User: How can a nanobody grip a site where hydrophobic helix faces sit beside loops full of aspartate and glutamate? The target is a terminase from Streptomycetaceae, possibly a single domain of it.

Target: MDFADEIAALGNSGRGIWDSVTADYDLSHFELRQLLEIARCADTLDALDADVRENGVMRDNKPNPATVEARQTRIVFARLCAALALPDLDEDEDAPPRYQRLGTRGPYRLVSEGK

Starting nanobody: QVQLQESGGGLVQPGGSLRLSCAASGFSIYYFTMYWVRQAPEKGLEWVSTIELLTDETYYKDSVKGRFTVSRDNAKNTLYLQMNSLKPEDAAQYYCRKVFYSGGRGSASRLKNSYRGQGTQVTVSS

Computed backbone of the complex, before any changes:
Amino acid sequence: MDFADEIAALGNSGRGIWDSVTADYDLSHFELRQLLEIARCADTLDALDADVRENGVMRDNKPNPATVEARQTRIVFARLCAALALPDLDEDEDAPPRYQRLGTRGPYRLVSEGK
Amino acid sequence: QVQLQESGGGLVQPGGSLRLSCAASGFSIYYFTMYWVRQAPEKGLEWVSTIELLTDETYYKDSVKGRFTVSRDNAKNTLYLQMNSLKPEDAAQYYCRKVFYSGGRGSASRLKNSYRGQGTQVTVSS
Repeated sequence: MDFADEIAALGNSGRGIWDSVTADYDLSHFELRQLLEIARCADTLDALDADVRENGVMRDNKPNPATVEARQTRIVFARLCAALALPDLDEDEDAPPRYQRLGTRGPYRLVSEGK
Repeated sequence: QVQLQESGGGLVQPGGSLRLSCAASGFSIYYFTMYWVRQAPEKGLEWVSTIELLTDETYYKDSVKGRFTVSRDNAKNTLYLQMNSLKPEDAAQYYCRKVFYSGGRGSASRLKNSYRGQGTQVTVSS
């Protein structure tokens, strides 16, 4: 897979995600492919949010289709991030304890994995 | 290119309030989980608060629950920490940190960079 063309096509948000995540983590080729899809989702969300900002939540007496697509794109974004499951950026001992987060946030590891 | 700029610290009496800001550039905070951490003299970095990407779910260290509130304004690309009922124990240099996804599991060998800002000093006179 040639990433150069795909990276060049990213918008501001997608490029920001790509640059900052690759600066923070050593990613495998497969993980880089997943990150690219995450970055594309962010650019799509930006475009949809821009449409809603320009045209409003109602368009032609109906809900603006961009609001519907934005909701669906957020769901896809969250699922892609969860599937990538990169570790926290924690280099000190006082980062939030993983077991405390699970115990104080309701359902066990499943909550922290997906949500 | 990616930068975090903390501000809003200062000197306050016990029981007082401060609001910290963290202005981000080079990325959108909407797409990242953000932490507030702090460092007192001769101590390591201590996690204080989390705001999760997309959902804005918030989490707090037990010692600050009910006193501190994390929030963000995505249009301004800025993270905030409202600190009320400040105690001498809260005095520290405060930093914001960008985190890709909270709760991830992995080896430390995959992390390269965990710190971006200069921080802002909070001093609580006793």

Model: It has to cover the nonpolar surface while giving the acids and exposed backbone polar partners. All structures and binding outcomes here are computed, not measured. Numbering runs sequentially along each chain, and residues are the nanobody's unless marked as the target's.

At the start, Y31 and F32 of CDR1 lie against the helices around target I17, while CDR3 reaches the acidic target residues D24, D26 and D88. Each mutant is made from the template, meaning the best design so far.

User: In CDR3, R97 grazes target L89 and D90, and R105 grazes target A85, P87 and R98. Which way does binding move with R97A/R105Y?

Model: Sharply downward, by prediction. The mutant has no reliable modelled pose, so contacts cannot explain it. Removing positive charge near an acidic surface may be costly, but neither mutation is tested alone.

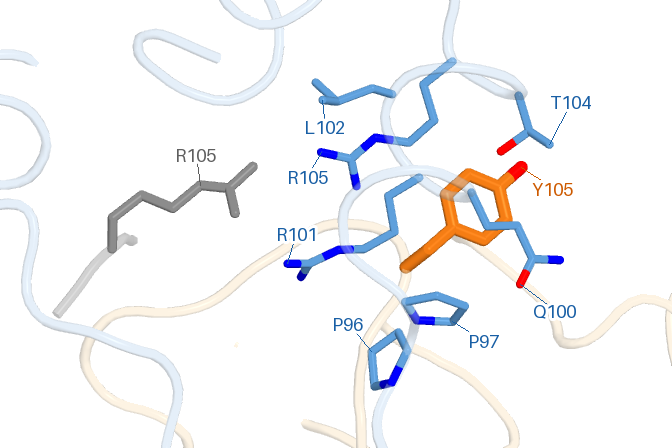
R105Y is laid onto the earlier pose near target P96, P97 and R101, with the old side chain gray, the new one orange and target residues blue. The close-ups each come from a single predicted structure, whose polar contacts are dashed; the text follows the consensus of the predictions, so the two can differ.

User: T55 in CDR2 has no stable contact, and S107 in CDR3 only brushes target P87. Is T55G/S107P likely to strengthen binding?

Model: Yes, it is predicted to, and it becomes the template. Neither new residue holds onto the target. Any benefit may come from loop shape, since glycine permits unusual turns and proline restricts the backbone.

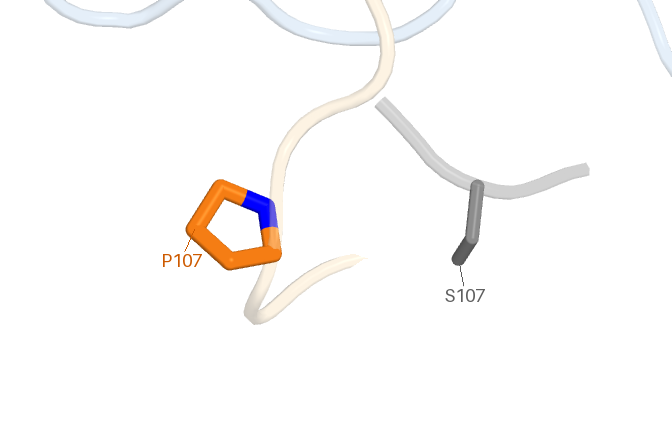
S107P is shown with the old binder laid onto the new pose and no target residue close enough to draw.

User: G106 in CDR3 forms a backbone hydrogen bond with target A85. Is binding enhanced by G106W?

Model: No, predicted binding is diminished. Tryptophan rests against target L86, but the pose shifts, the bond to target A85 goes, and Y35 and G103 lose their bonds to target D88. The loop probably cannot fit this bulk in its former position.

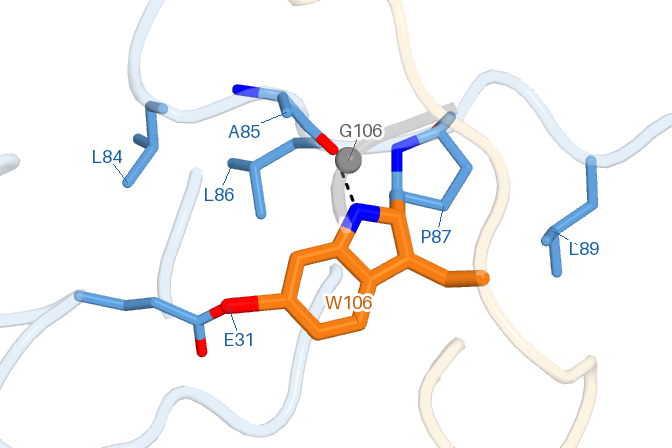
G106W is shown near target A85, L86 and P87, with the old binder laid onto the new pose.

User: Nearby, the G103 backbone bonds to target D88. What is the direction of change for G103E/G106I, which also replaces the glycine bonded to target A85?

Model: Modelled binding deteriorates. In a shifted pose, I106 meets target A85, L86 and P87, while E103 only skims target R98, Q100 and R101. Both glycines' hydrogen bonds disappear, suggesting that their small size lets the backbone approach closely.

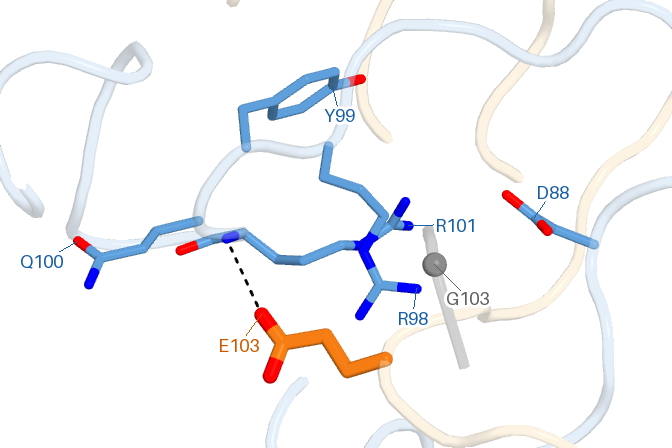
G103E is shown with target D88, R98, Q100 and R101.

User: K112 in CDR3 forms a salt bridge with target D26, bonds to the backbone of target T22 and D24, and lies against target Y25. Is K112P likely to strengthen binding?

Model: No, it is expected to weaken it. P112 keeps only a glancing contact with target D24, the pose moves, and Y35 and V99 let go of target D88. Proline has neither a positive charge nor a backbone NH, and this stretch probably needs those features.

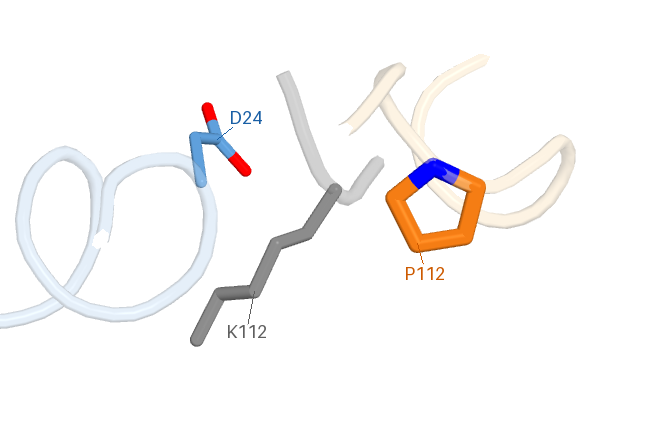
K112P is shown beside target D24, with the old binder laid onto the new pose.

User: S109 in CDR3 lightly touches target D26, and G103 has its bond to target D88. Does G103S/S109R enhance binding?

Model: No, computed binding is diminished. R109 gains a salt bridge with target E31 and contact with target P87, but S103 merely brushes the target. The pose shifts, breaking the bonds from position 103 and Y35 to target D88, and from R110 to target D26. Those losses may outweigh the new charge pair.

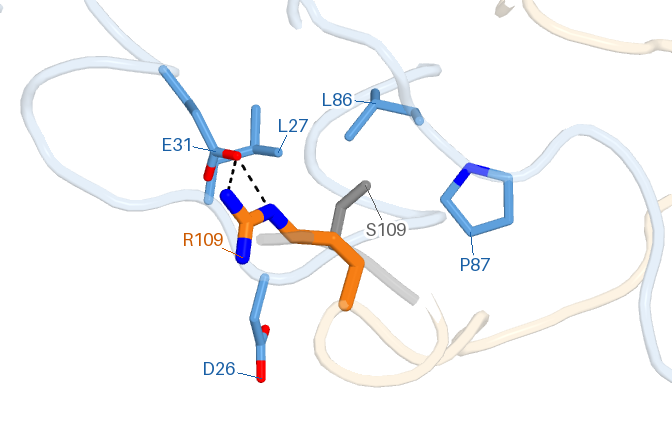
S109R is shown with target D26, E31 and P87.

User: Y30 in CDR1 skims target R74 in this template, and S102 in CDR3 skims target D88, Q100 and R101. Which way does Y30A/S102T take binding?

Model: Downward, in the prediction. A30 has no lasting contact, T102 keeps the same light touches, and F100 separates from target Y25, L84 and L86. Either the missing ring or a CDR3 disturbed by branched threonine could be responsible.

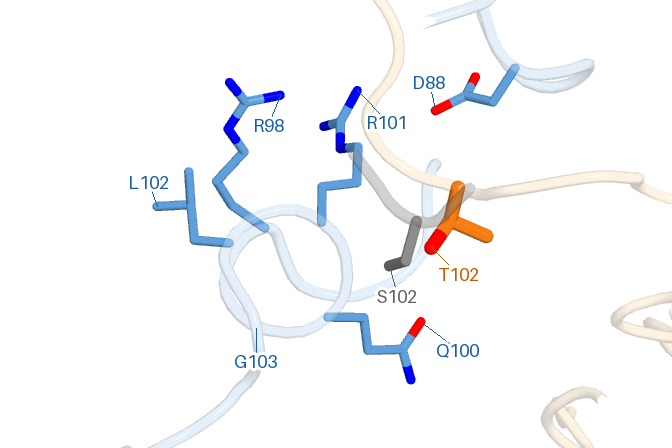
S102T is shown with target D88, Q100 and R101.

User: N113 in CDR3 hydrogen bonds to the backbone of target A23 and D24. Is N113K likely to strengthen binding?

Model: No, it is predicted to be neutral, so the template stays. Lysine loses those bonds, while K112 gains contact with target A23 and R105 with target R98. The asparagine's bonds seem dispensable, or else are compensated.

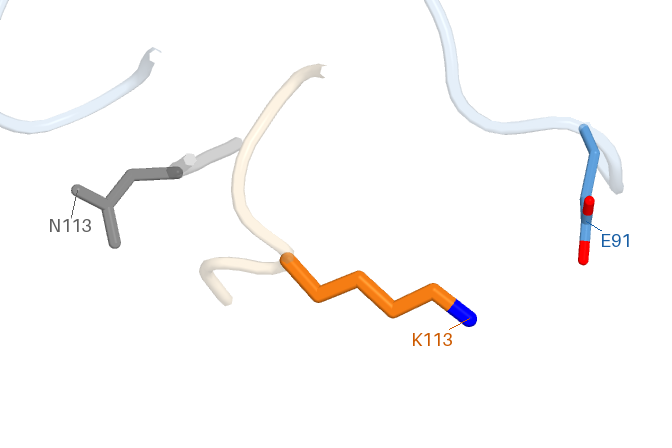
N113K is shown near target E91, with the old binder laid onto the new pose.

User: Y101 in CDR3 covers target A82 and A85, while R97 just reaches target L89. Is binding enhanced by R97E/Y101N?

Model: No, predicted binding is greatly diminished. In the altered pose, E97 bonds to target Y99 and N101 meets target Y108, while Y35 and V99 leave target D88. Reversing a charge near acidic loops and uncovering the alanines are both plausible causes.

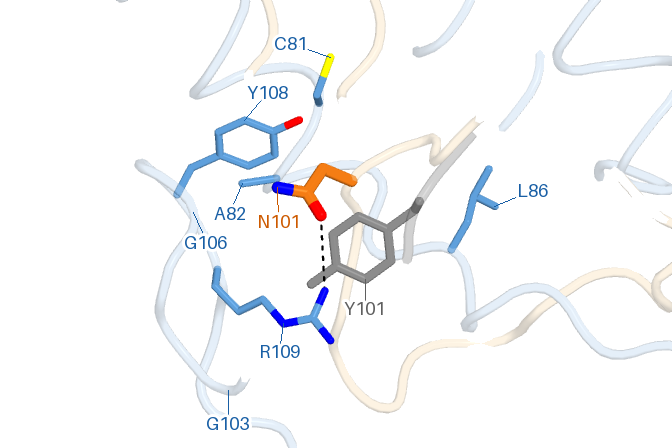
Y101N is shown with target C81, A82, L86 and Y108.

User: Y35 in CDR1 hydrogen bonds to target D88, which S102 also grazes. In which direction does Y35R/S102A move binding?

Model: No directional change is predicted, and the template stays. R35 forms a salt bridge with target D88, and A102 still brushes that residue, but G103 loses its bond as the pose shifts. The gain and loss may roughly cancel.

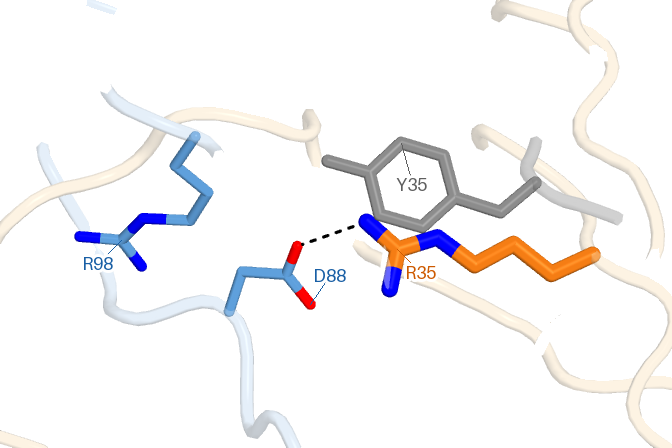
Y35R is shown with target D88 and R98.

User: Returning to R97 near target L89 and Y101 over target A82 and A85, is R97F/Y101H likely to strengthen binding?

Model: No, it is expected to weaken it. F97 settles against target L89, but H101 only skims the helix, and V99 and G103 lose target D88 in a shifted pose. Histidine may cover the alanines poorly, and the lost positive charge may matter too.

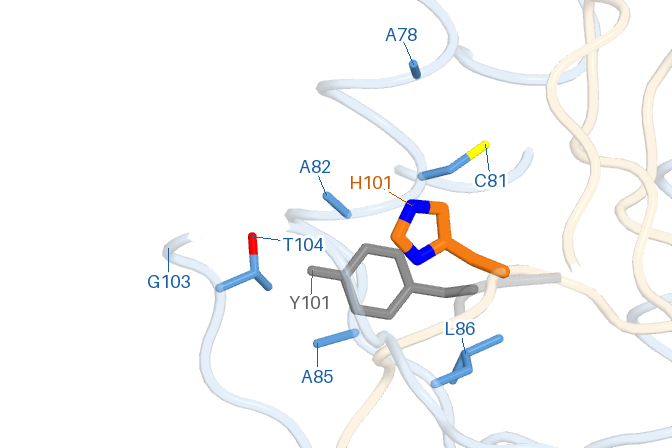
Y101H is shown with target A78, C81, A82 and A85.

User: F100 in CDR3 sits in a hydrophobic pocket of target V21, Y25, I38, C81, L84 and L86. Does F100L enhance binding?

Model: Yes, predicted binding is enhanced, and this mutant becomes the template. L100 keeps steady contact only with target C81, while F27 gains target G16. The contacts do not readily explain the gain, though a smaller, flexible side chain may fit with less strain.

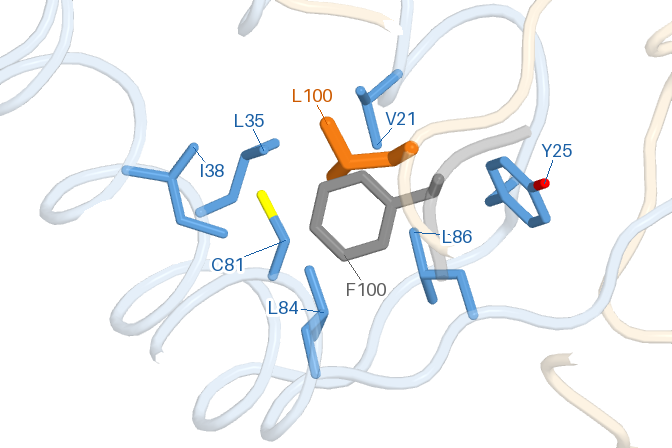
F100L is shown among target V21, Y25, I38, C81 and L84.

User: In this template, G106 grazes target P87, and S114, late in CDR3, grazes target L89. Which way does binding go with G106K/S114G?

Model: Computed binding deteriorates. Neither new residue makes a stable contact, and the pose moves. L100 gains target I38, but Y35 and V99 lose target D88, and Y101 loses target C81. A side chain at 106 may again disturb the loop, or G114 may loosen it.

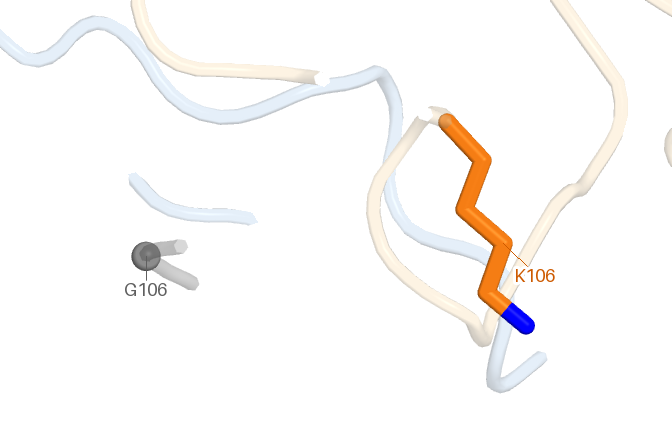
G106K is shown with the old binder laid onto the new pose and no target residue near enough to draw.

User: L111 in CDR3 lies against target Y25, P87 and L89, and Y35 still bonds to target D88. Is Y35H/L111Y likely to strengthen binding?

Model: Yes, stronger binding is predicted, making this the template. H35 preserves the bond to target D88. Y111 stays against target Y25 and L89 and adds hydrogen bonds to the backbone of target P87, D88 and L89, while G104 gains a backbone bond to target D88. Tyrosine's ring and hydroxyl plausibly suit this mixed surface, although neither mutation is tested alone.

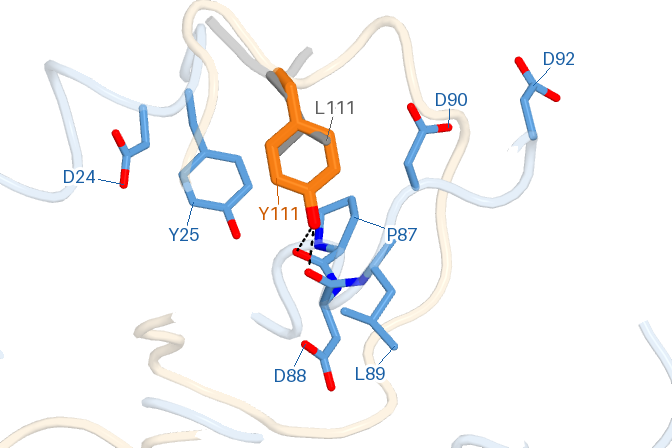
L111Y is shown with target Y25, P87, D88 and L89.

User: Y30 now hydrogen bonds to target R74, and Y101 covers target C81, A82 and A85. Is binding enhanced by Y30W/Y101V?

Model: No, modelled binding is diminished. The pose shifts, W30 finds no steady partner, and V101 keeps target C81 and A85 but loses target A82. The missing hydroxyl at 30, the shorter reach at 101, or both could account for it.

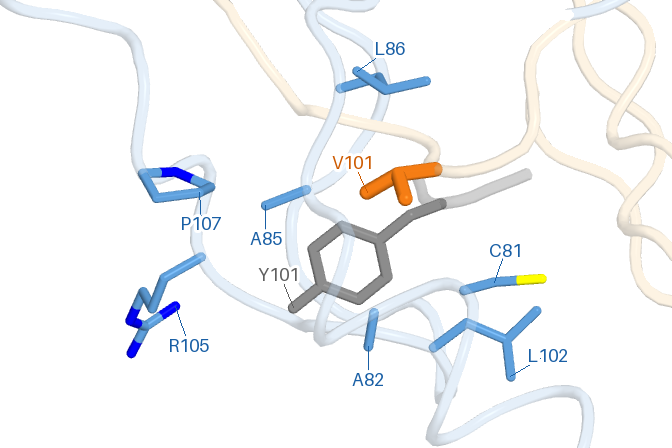
Y101V is shown with target C81, A82 and A85.

User: Which design ranks best overall?

Model: The one carrying Y35H/T55G/F100L/S107P/L111Y. It is predicted to bind far better than the start, with a confidently modelled interface.

Its sequence: QVQLQESGGGLVQPGGSLRLSCAASGFSIYYFTMHWVRQAPEKGLEWVSTIELLGDETYYKDSVKGRFTVSRDNAKNTLYLQMNSLKPEDAAQYYCRKVLYSGGRGPASRYKNSYRGQGTQVTVSS

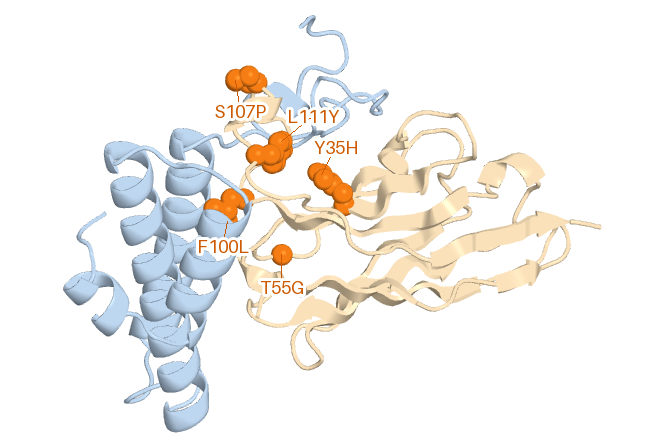
The whole final complex is shown with the target pale blue, the binder pale orange and the side chains that differ from the start as orange spheres.

User: What does this target want from a binder?

Model: The predictions favor nonpolar cover on its helices. Y31, F32, L53 and L54, never varied here, cover the surface around target I17 and F77. Leucine is preferred to phenylalanine at 100, and tyrosine at 101 spans target C81, A82 and A85.

For the acidic stretches, they favor hydrogen bond donors and well-placed positive charge: a donor such as histidine at 35 for target D88, K98 for target D24, K112 for target D26, and tyrosine at 111 for the backbone around target D88. G55 and P107 are favored as a pair, perhaps for loop shape.

They argue against bulk at 106 and proline at 112. Replacing Y30, R97, Y101 or G103 also fares poorly, though always alongside another mutation. Added contacts alone are a poor guide, since every mutant seen to lose the link between position 35 and target D88 is predicted to bind worse.